Student: The target is an SDR family oxidoreductase: MKKTVLITGTSSGFGRETAKLFQQNGWNVIASMRSPEKEQELRNLDNVLVTQLDVQDSQSIEDSIKAGVDKFGTIDVLVNNAGYGLMGVFESATREQIQKQFDVNVFGMMEVTQAVLPYLRKNGKGSIINISSFGGMIGFPFTSLYASSKFAVEGFSEALSHELVKLNIAVKIIEPGGVHTNFRNGLDLIKNEIPEYNPIMGSFFSRYATPTEHLAKATPEDVALTIYKAAIDESTQLRYVVGEDAQLYIDTKWKNSEEKFIQSVRDFFLN

The starting binder is this nanobody: DVQLQASGGGSVQAGGSLRLSCVASQNIRNFYEVGWYRQVPGSQRERVALILFTLPDYAGSVEGRFTISRDNAKNSIYLQMNNLKPEDSAVYYCRAARRGSYWGQGTQVTVSS

Backbone model:
């Protein structure tokens, strides 16, 4: 009997490649996205159901899950991939920007998870795969809202993993580094009109957004492969890092005192 | 693109020292990682030492014997190699990385018994 995966955020990037990889490996795929009317490639694949799902819309979550279960019988794996980034001066963020970062990356993910869990529990086996970031382990300048949302994913996932282990449901976290994707095209920016931040931003942008780099270290296909491996991995591994850059950042934070690591980030980006 | 020119390799008796240098064609201040890797024929390149941001990290086989440094004013990366062993013989490559990698062409280190 074919297993079924529900994947959020499948219109591009990691989600799209993940949907294709699961389908290629014989799975039924509920490929969900905000605007499914534009999708053509995934619709043409056998055993793929393209559905409308906006993680901020409870009705769309319910409807997408029902449609997928009606077609495929159940859900065996959930991949929480939908998300976006917000960058800029925190003091200048609007209440709406703050709320949306958490509504999408945290509360939406939690709501989809809550809606899928009854099926995993009834099946007596399942996996929940949450897409985080190396930024869910490390706070960089001008990423306070994005990083905090991914830190919340990390904490939620780890705690939930303990709670679900006796139900034979695994929770796994994918932590990508720098990957060549359209994710940066969806990056929201906080407009800053507070002049005291301008020189600080200048230093940061000269190190973060330098245009001389032409190649990402990992591809969306590398991330998709890690997601698939995590979904079928029967070990107790919680975190799956993707990219040598991400692995290096995380290892370096772990190997050093907090004081040394914090100072190194400040020295590199701000001095 | 950045070009990296590695130098300072050579032959040395076990227990000796060498200092490798790598000069970049442009400013590398903004590279998250700079470092040294090595390769023997038939094997993959392995990390020797690197600096992430300002923090050095070393492979266990060289810790305590090698010291990495960078000089941003000279666009240069250095590896001081002390108490060399025959198993340190390899081609040494410098690397500077941001969202992708730039590699030097390599410099041979040969340590005789």
């Amino acid at each position: 009997m074919k297993k079924t995966v529900l994947i959020t955020g499948t219109s591009s990037g990691f989600g799209r490649e993940t949907a294709k990889l699961f389908q290629q490996n014989g799975w039924n795929v509920i490929a969900s996205m905000r605007s499914p009317e534009k999708e053509q490639e995934l619709r043409n694949l056998d055993n793929v159901l393209v559905t409308q799902l906006d993680v901020q819309d409870s009705q769309s979550i319910e409807d997408s899950i029902k449609a997928g279960v009606d077609k495929f019988g159940t859900i065996d794996v959930l991949v929480n991939n939908a998300g976006y980034g917000l960058m800029g001066v925190f003091e200048s963020a609007t209440r709406e920007q703050i709320q949306k970062q958490f509504d999408v990356n945290v509360f939406g993910m939690m709501e989809v998870t809550q809606a899928v869990l009854p099926y995993l529990r009834k099946n007596g086996k399942g996996s929940i795969i949450n897409i985080s970031s190396f930024g869910g382990m490390i706070g960089f300048p001008f990423t306070s809202l994005y990083a905090s949302s991914k830190f919340a994913v990390e904490g939620f996932s780890e705690a939930l993993s303990h709670e679900l282990v006796k139900l034979n449901i695994a929770v796994k976290i994918i932590e990508p580094g720098g990957v060549h994707t359209n994710f940066r095209n969806g990056l929201d920016l906080i407009k800053n009109e507070i002049p005291e931040y301008n020189p600080i931003m200048g230093s940061f942008f000269s190190r973060y957004a330098t245009p001389t780099e032409h190649l990402a270290k990992a591809t969306p296909e590398d991330v998709a492969l890690t997601i698939y491996k995590a979904a079928i991995d029967e070990s107790t591994q919680l975190r799956y890092v993707v990219g040598e850059d991400a692995q290096l950042y995380i290892d370096t934070k772990w190997k050093n005192s907090e004081e040394k690591f914090i100072q190194s980030v400040r020295d590199f980006f701000l001095n | 693109d950045v070009q990296l020119q590695a130098s300072g390799g050579g032959s040395v008796q076990a227990g000796g020292s060498l200092r490798l240098s790598c000069v970049a064609s442009q400013n590398i201040r903004n590279f998250y990682e700079v470092g040294w890797y090595r390769q023997v024929p038939g094997s993959q390149r392995e990390r020797v030492a690197l600096i992430l941001f300002t923090l050095p990290d070393y492979a266990g086989s060289v810790e305590g014997r090698f010291t990495i440094s960078r000089d941003n004013a000279k666009n240069s990366i250095y590896l001081q190699m002390n108490n060399l062993k025959p198993e340190d013989s390899a081609v040494y490559y410098c690397r500077a990385a941001r969202r992708g990698s730039y590699w030097g062409q390599g410099t041979q280190v040969t340590v005789s018994s």

How does it sit?

Tutor: Its CDR1 loop meets target Arg207 and Phe268, while CDR2 covers a largely hydrophobic helical patch including Leu248, Tyr249 and Phe261. Binder Asp57 and Arg95 form salt bridges with target Lys255 and Glu244, respectively. Numbering runs sequentially along each chain, without an antibody scheme. All structures and outcomes here are computed predictions, not measurements.

Student: Binder Arg29 rests against target Arg207 and Phe268 and hydrogen-bonds to the backbone of Asp267 and Phe268. With Arg29Val, would the binder hold on more firmly?

Tutor: No, far less firmly, by prediction, and no reliable pose emerges. Valine cannot make those side-chain hydrogen bonds, which probably outweigh any repulsion between the two arginines.

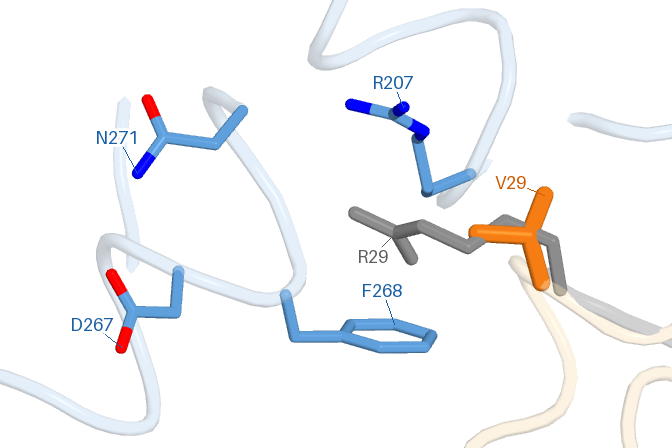
Arg29Val overlaid near target Arg207, Asp267 and Phe268, with the old side chain gray, the new orange and target residues blue. The close-ups each come from a single predicted structure, whose polar contacts are dashed; the description keeps to bonds found in a majority of the models.

Student: Binder Gln26 has no steady contact, Tyr32 lies against target Tyr249 and Phe268, and Gly100 grazes target Leu215. Is binding better after Gln26Tyr/Tyr32Ile/Gly100Ile?

Tutor: No, it is predicted to be worse. Tyr26 finds no steady partner, Ile32 keeps both neighbours, and Ile100 reaches target Ala216. Binder Arg29 stops packing against Phe268, but no single change can be blamed.

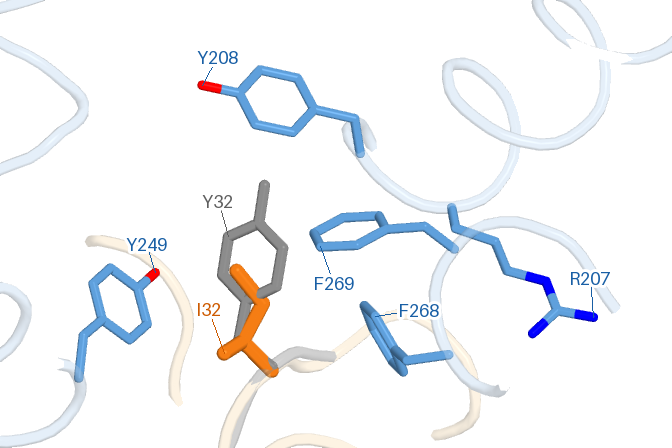
Tyr32Ile beside target Tyr249 and Phe268.

Student: Binder Asn30, next to Arg29, hydrogen-bonds to target Arg207 and the Ser206 backbone, while Leu50 touches target Leu248. How does Arg29His/Asn30Trp/Leu50Val alter recognition?

Tutor: Predicted recognition worsens greatly, leaving no dependable placement. Replacing two hydrogen-bonding residues together may unmoor CDR1.

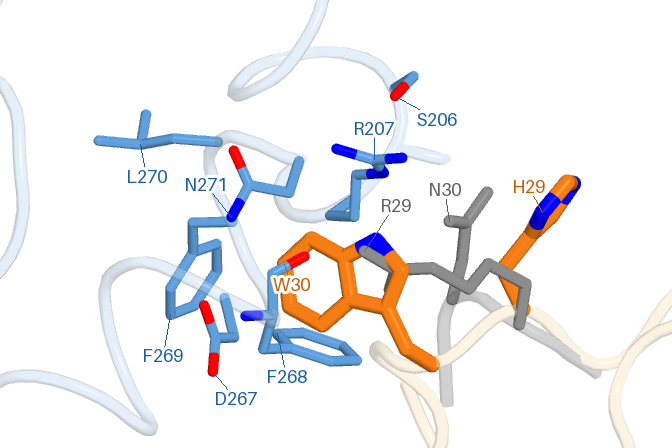
Asn30Trp and Arg29His overlaid near target Ser206, Arg207 and Phe268.

Student: How does Asn30Leu alone, replacing that partner of target Ser206 and Arg207, affect the favourability of binding?

Tutor: It goes down steeply in the prediction, with no convincing pose. Leucine is similar in size but nonpolar, suggesting that the amide's hydrogen bonds matter.

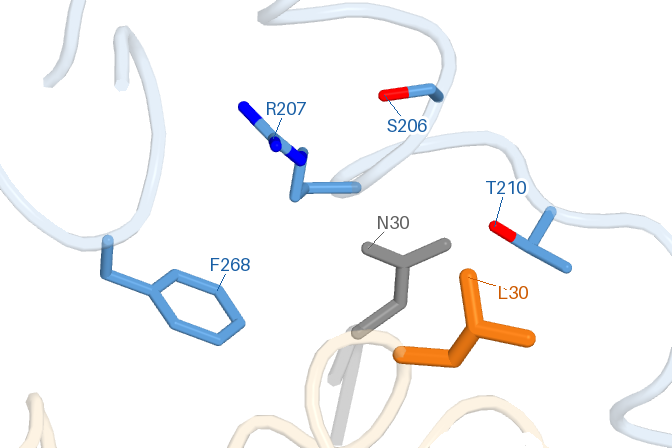
Asn30Leu overlaid near target Ser206, Arg207 and Thr210.

Student: Binder Arg29 and Tyr32 share target Phe268, and Thr54 skims target Ser264 and Asp267. Is Arg29Asn/Tyr32His/Thr54Arg predicted to strengthen or weaken binding?

Tutor: To weaken it greatly. This mutant cannot be placed with confidence. Losing Arg29's long reach may contribute, though the other changes could too.

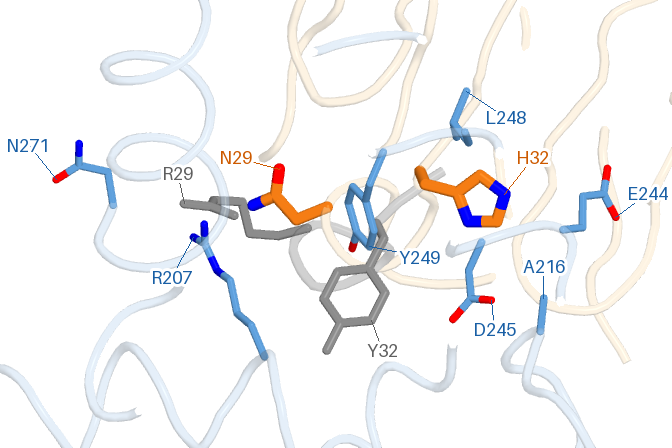
Tyr32His and Arg29Asn with target Arg207, Tyr249 and Asn271.

Student: Binder Phe31 only brushes target Phe268. Phe31Leu: good idea or bad?

Tutor: Bad; predicted binding drops sharply. Leucine keeps that light touch and binder Arg99 gains target Pro211, but packing is lost between Arg29 and target Phe268, and between Phe53 and target Phe261. The ring may support the binder's loop shape.

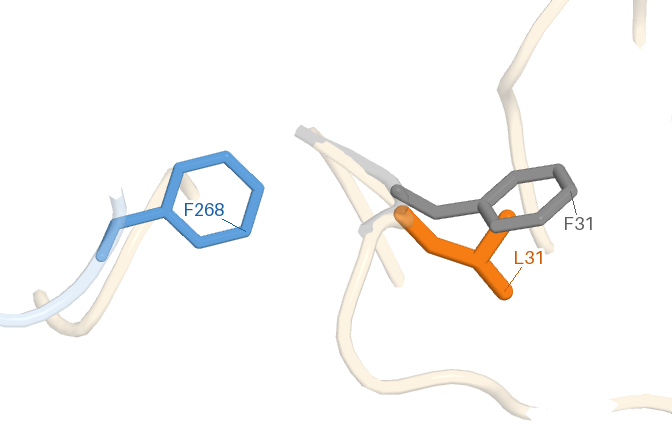
Phe31Leu beside target Phe268.

Student: Binder Leu55 nestles among target Thr252, Asn256, Lys260, Phe261 and Ser264. Would Leu55Tyr give a firmer hold?

Tutor: No, a much looser one is expected, and no trustworthy pose appears. Tyrosine's long, rigid ring may not fit this niche.

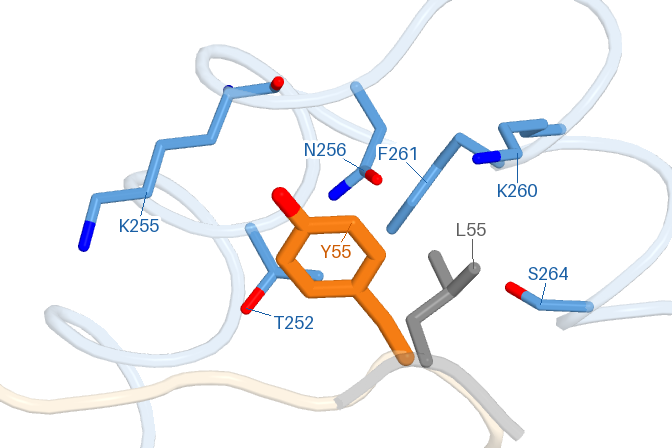
Leu55Tyr overlaid among target Thr252, Asn256 and Phe261.

Student: In CDR3, binder Arg99 lightly touches target Leu215, Ala216 and Lys217. Is binding better after Arg99Gly, or not?

Tutor: Better, the prediction says, making this the best design so far. Glycine itself makes only glancing contacts, but binder Tyr102 now packs against target Leu215. Added flexibility, or removing a positive charge near Lys217, may let the loop settle.

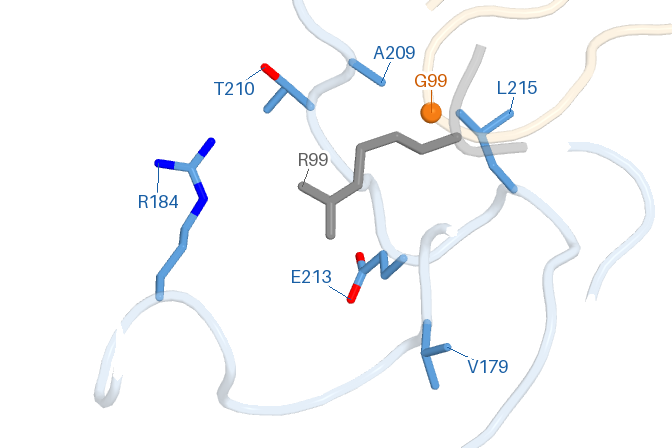
Arg99Gly near target Ala209, Thr210 and Leu215.

Student: That design has Leu50 on target Leu248, Asp57 paired with target Lys255, and Gly99 skimming the surface. How does Leu50Ile/Asp57Asn/Gly99Pro alter recognition?

Tutor: Modelled recognition becomes far worse. Ile50 keeps Leu248 and Pro99 meets target Ala209, Thr210 and Pro211, but the salt bridge disappears. Binder Asn30 also loses target Ser206, and Tyr32 loses target Tyr249. The missing charge and a stiffer loop are both plausible causes.

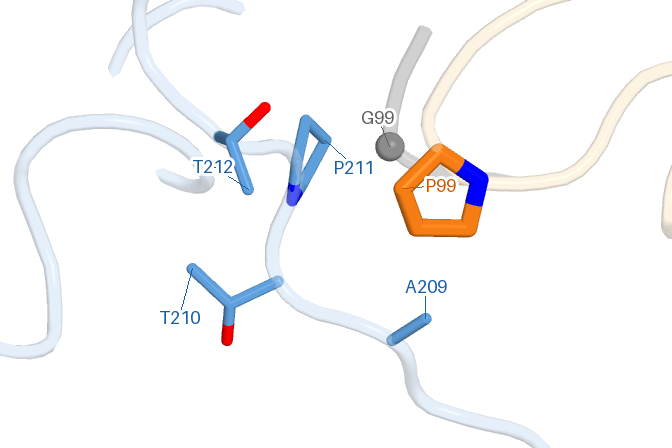
Gly99Pro beside target Ala209, Thr210 and Pro211.

Student: Binder Thr54 has only slight contact with target Ser264 and Asp267. What does Thr54Gln do to the favourability of binding?

Tutor: Computed favourability falls a long way, with no reliable pose. Those faint contacts don't explain it; perhaps the short, branched threonine helps shape CDR2.

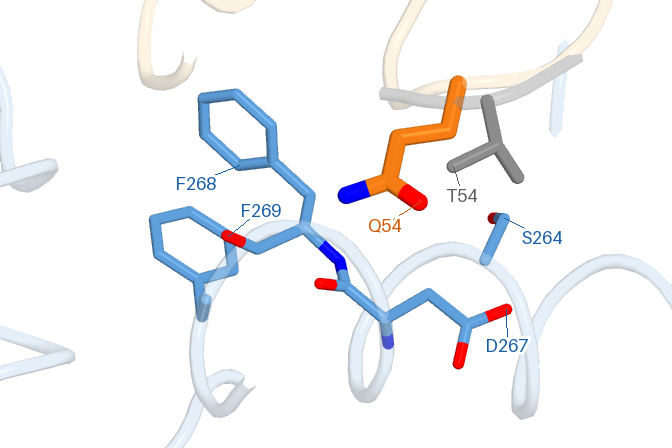
Thr54Gln overlaid near target Ser264 and Asp267.

Student: Binder Phe53 sits among target Phe140, Tyr249, Phe261, Ser264, Val265, Phe268 and Phe269, with Leu50 on Leu248 and Leu55 in its niche. Should Leu50Trp/Phe53Leu/Leu55Ile strengthen or weaken binding?

Tutor: It is predicted to strengthen it, and becomes the best design so far. Trp50 and Ile55 keep their predecessors' partners, while Leu53 gives up Phe140 and Phe261. Binder Asn30 loses its bond to target Ser206, but binder Arg47 is no longer close to target Lys255. Less repulsion there, or broader cover of Leu248, might help, though no change is tested alone.

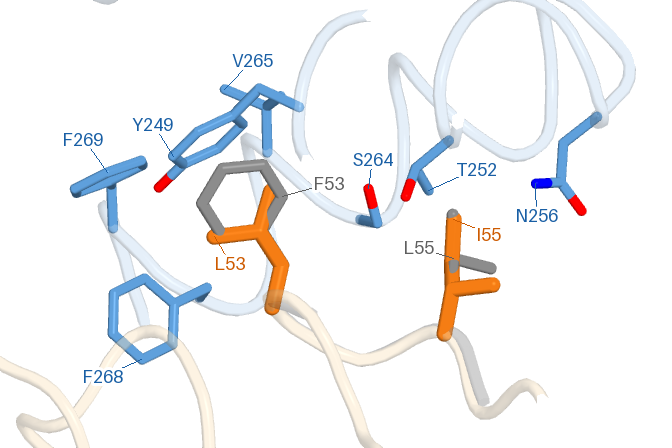
Phe53Leu and Leu55Ile with target Tyr249, Thr252, Val265 and Phe268.

Student: Binder Leu52 contacts target Leu248, Tyr249 and Thr252, Ile55 fills the adjoining niche, and Asp57 pairs with target Lys255. Is Leu52Arg/Ile55Asp/Asp57Arg a good idea or a bad one?

Tutor: Bad; expected affinity plunges, and no credible pose remains. The mutant probably buries charges where hydrophobic side chains fit, and sets arginine against a lysine.

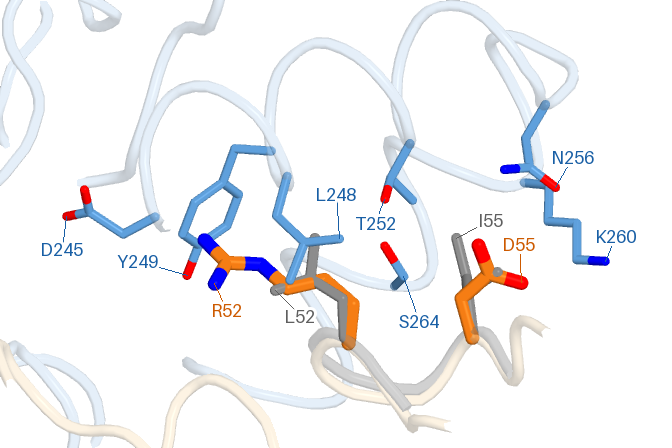
Ile55Asp and Leu52Arg overlaid near target Leu248, Tyr249 and Thr252.

Student: Binder Asn30 still bonds to target Arg207, while Arg98 and Gly100 graze target Ala209 and Leu215, respectively. Would Asn30Glu/Arg98Trp/Gly100Met hold more firmly?

Tutor: No, far less firmly in the model. Trp98 lies against Ala209, but Glu30 loses the hydrogen bond, Met100 hardly reaches target Ala216, and binder Tyr32 leaves target Tyr249. Given Asn30Leu, position 30 is a reasonable suspect.

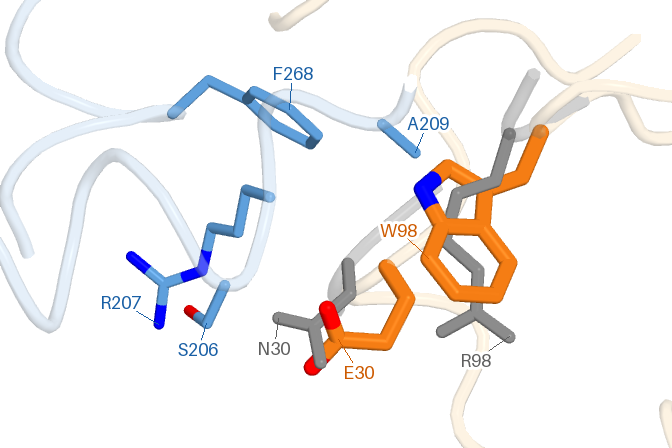
Arg98Trp and Asn30Glu with target Ser206, Arg207 and Ala209.

Student: Binder Ser101 brushes target Leu215 and Lys217. Is binding better after Ser101Ala?

Tutor: Not better; predicted binding is about the same, so serine stays. Alanine still brushes Leu215, and the hydroxyl seems to contribute little.

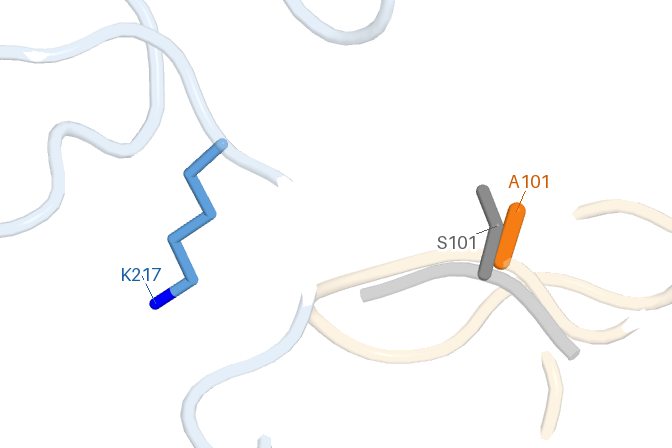
Ser101Ala near target Lys217.

Student: Binder Tyr32 now contacts target Asp245, Tyr249 and Phe268, Leu53 occupies the aromatic patch, and Arg98 grazes target Ala209. How does Tyr32Pro/Leu53Phe/Arg98Trp alter recognition?

Tutor: Predicted recognition improves, giving a new best design so far. Pro32 keeps only Phe268, Phe53 regains target Phe140 and Phe261 but leaves Tyr249, and Trp98 lies against target Arg207, Tyr208 and Phe268. Binder Asn30 bonds to target Ser206 and Thr210, and Phe31 also meets Thr210, although Arg29 stops packing on Phe268. Trp98 has appeared in a much poorer mutant too, so its value may depend on its neighbours; perhaps the smaller Pro32 makes room.

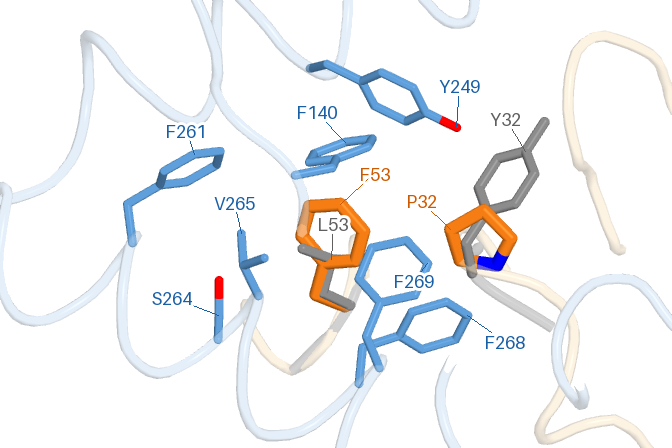
Leu53Phe and Tyr32Pro with target Phe140, Phe261 and Phe268.

Student: Binder Gly100 skims target Leu215, Ala216 and Lys217. How does Gly100Leu affect the favourability of binding?

Tutor: It is predicted to go down sharply. Leu100 packs against Leu215, and binder Arg29, Phe53 and Thr54 gain packing, but Asn30 loses both hydrogen bonds and Phe31 leaves target Thr210. Bulk here may shift the binder, consistent with the poorer mutants carrying Ile100 or Met100.

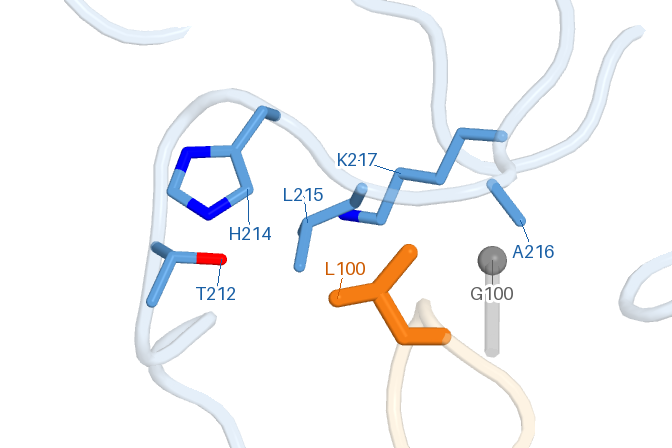
Gly100Leu beside target Leu215, Ala216 and Lys217.

Student: Which design comes out best overall?

Tutor: The one carrying Tyr32Pro/Leu50Trp/Leu55Ile/Arg98Trp/Arg99Gly, with Phe53 restored. It has a confidently modelled interface and is predicted to bind far better than the start: DVQLQASGGGSVQAGGSLRLSCVASQNIRNFPEVGWYRQVPGSQRERVAWILFTIPDYAGSVEGRFTISRDNAKNSIYLQMNNLKPEDSAVYYCRAAWGGSYWGQGTQVTVSS

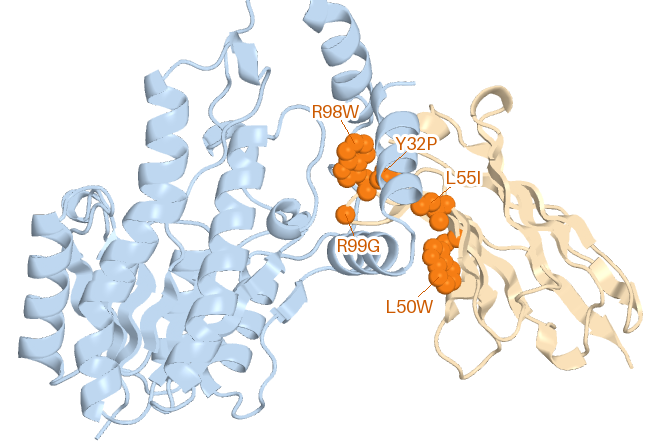
The final complex, with the target pale blue, the binder pale orange and side chains that differ from the start as orange spheres.

Student: So what does this target want from a binder?

Tutor: The predictions favour a hydrophobic CDR2 face: Phe53 in the target's aromatic patch, though leucine is tolerated, aliphatic side chains at 52 and 55, and Trp50 against target Leu248. Around it, they favour hydrogen bonds from binder Arg29 and Asn30, with salt bridges retained from Asp57 to target Lys255 and from Arg95 to target Glu244. In CDR3 they favour glycines at 99 and 100, and Trp98 when accompanied by Pro32 and Phe53.

They argue against charges on the hydrophobic face, tyrosine at 55, bulk at 100, and trading CDR1's hydrogen bonds for extra packing. They also favour keeping binder Phe31 and Thr54, where light contact with the target does not make a residue safe to replace.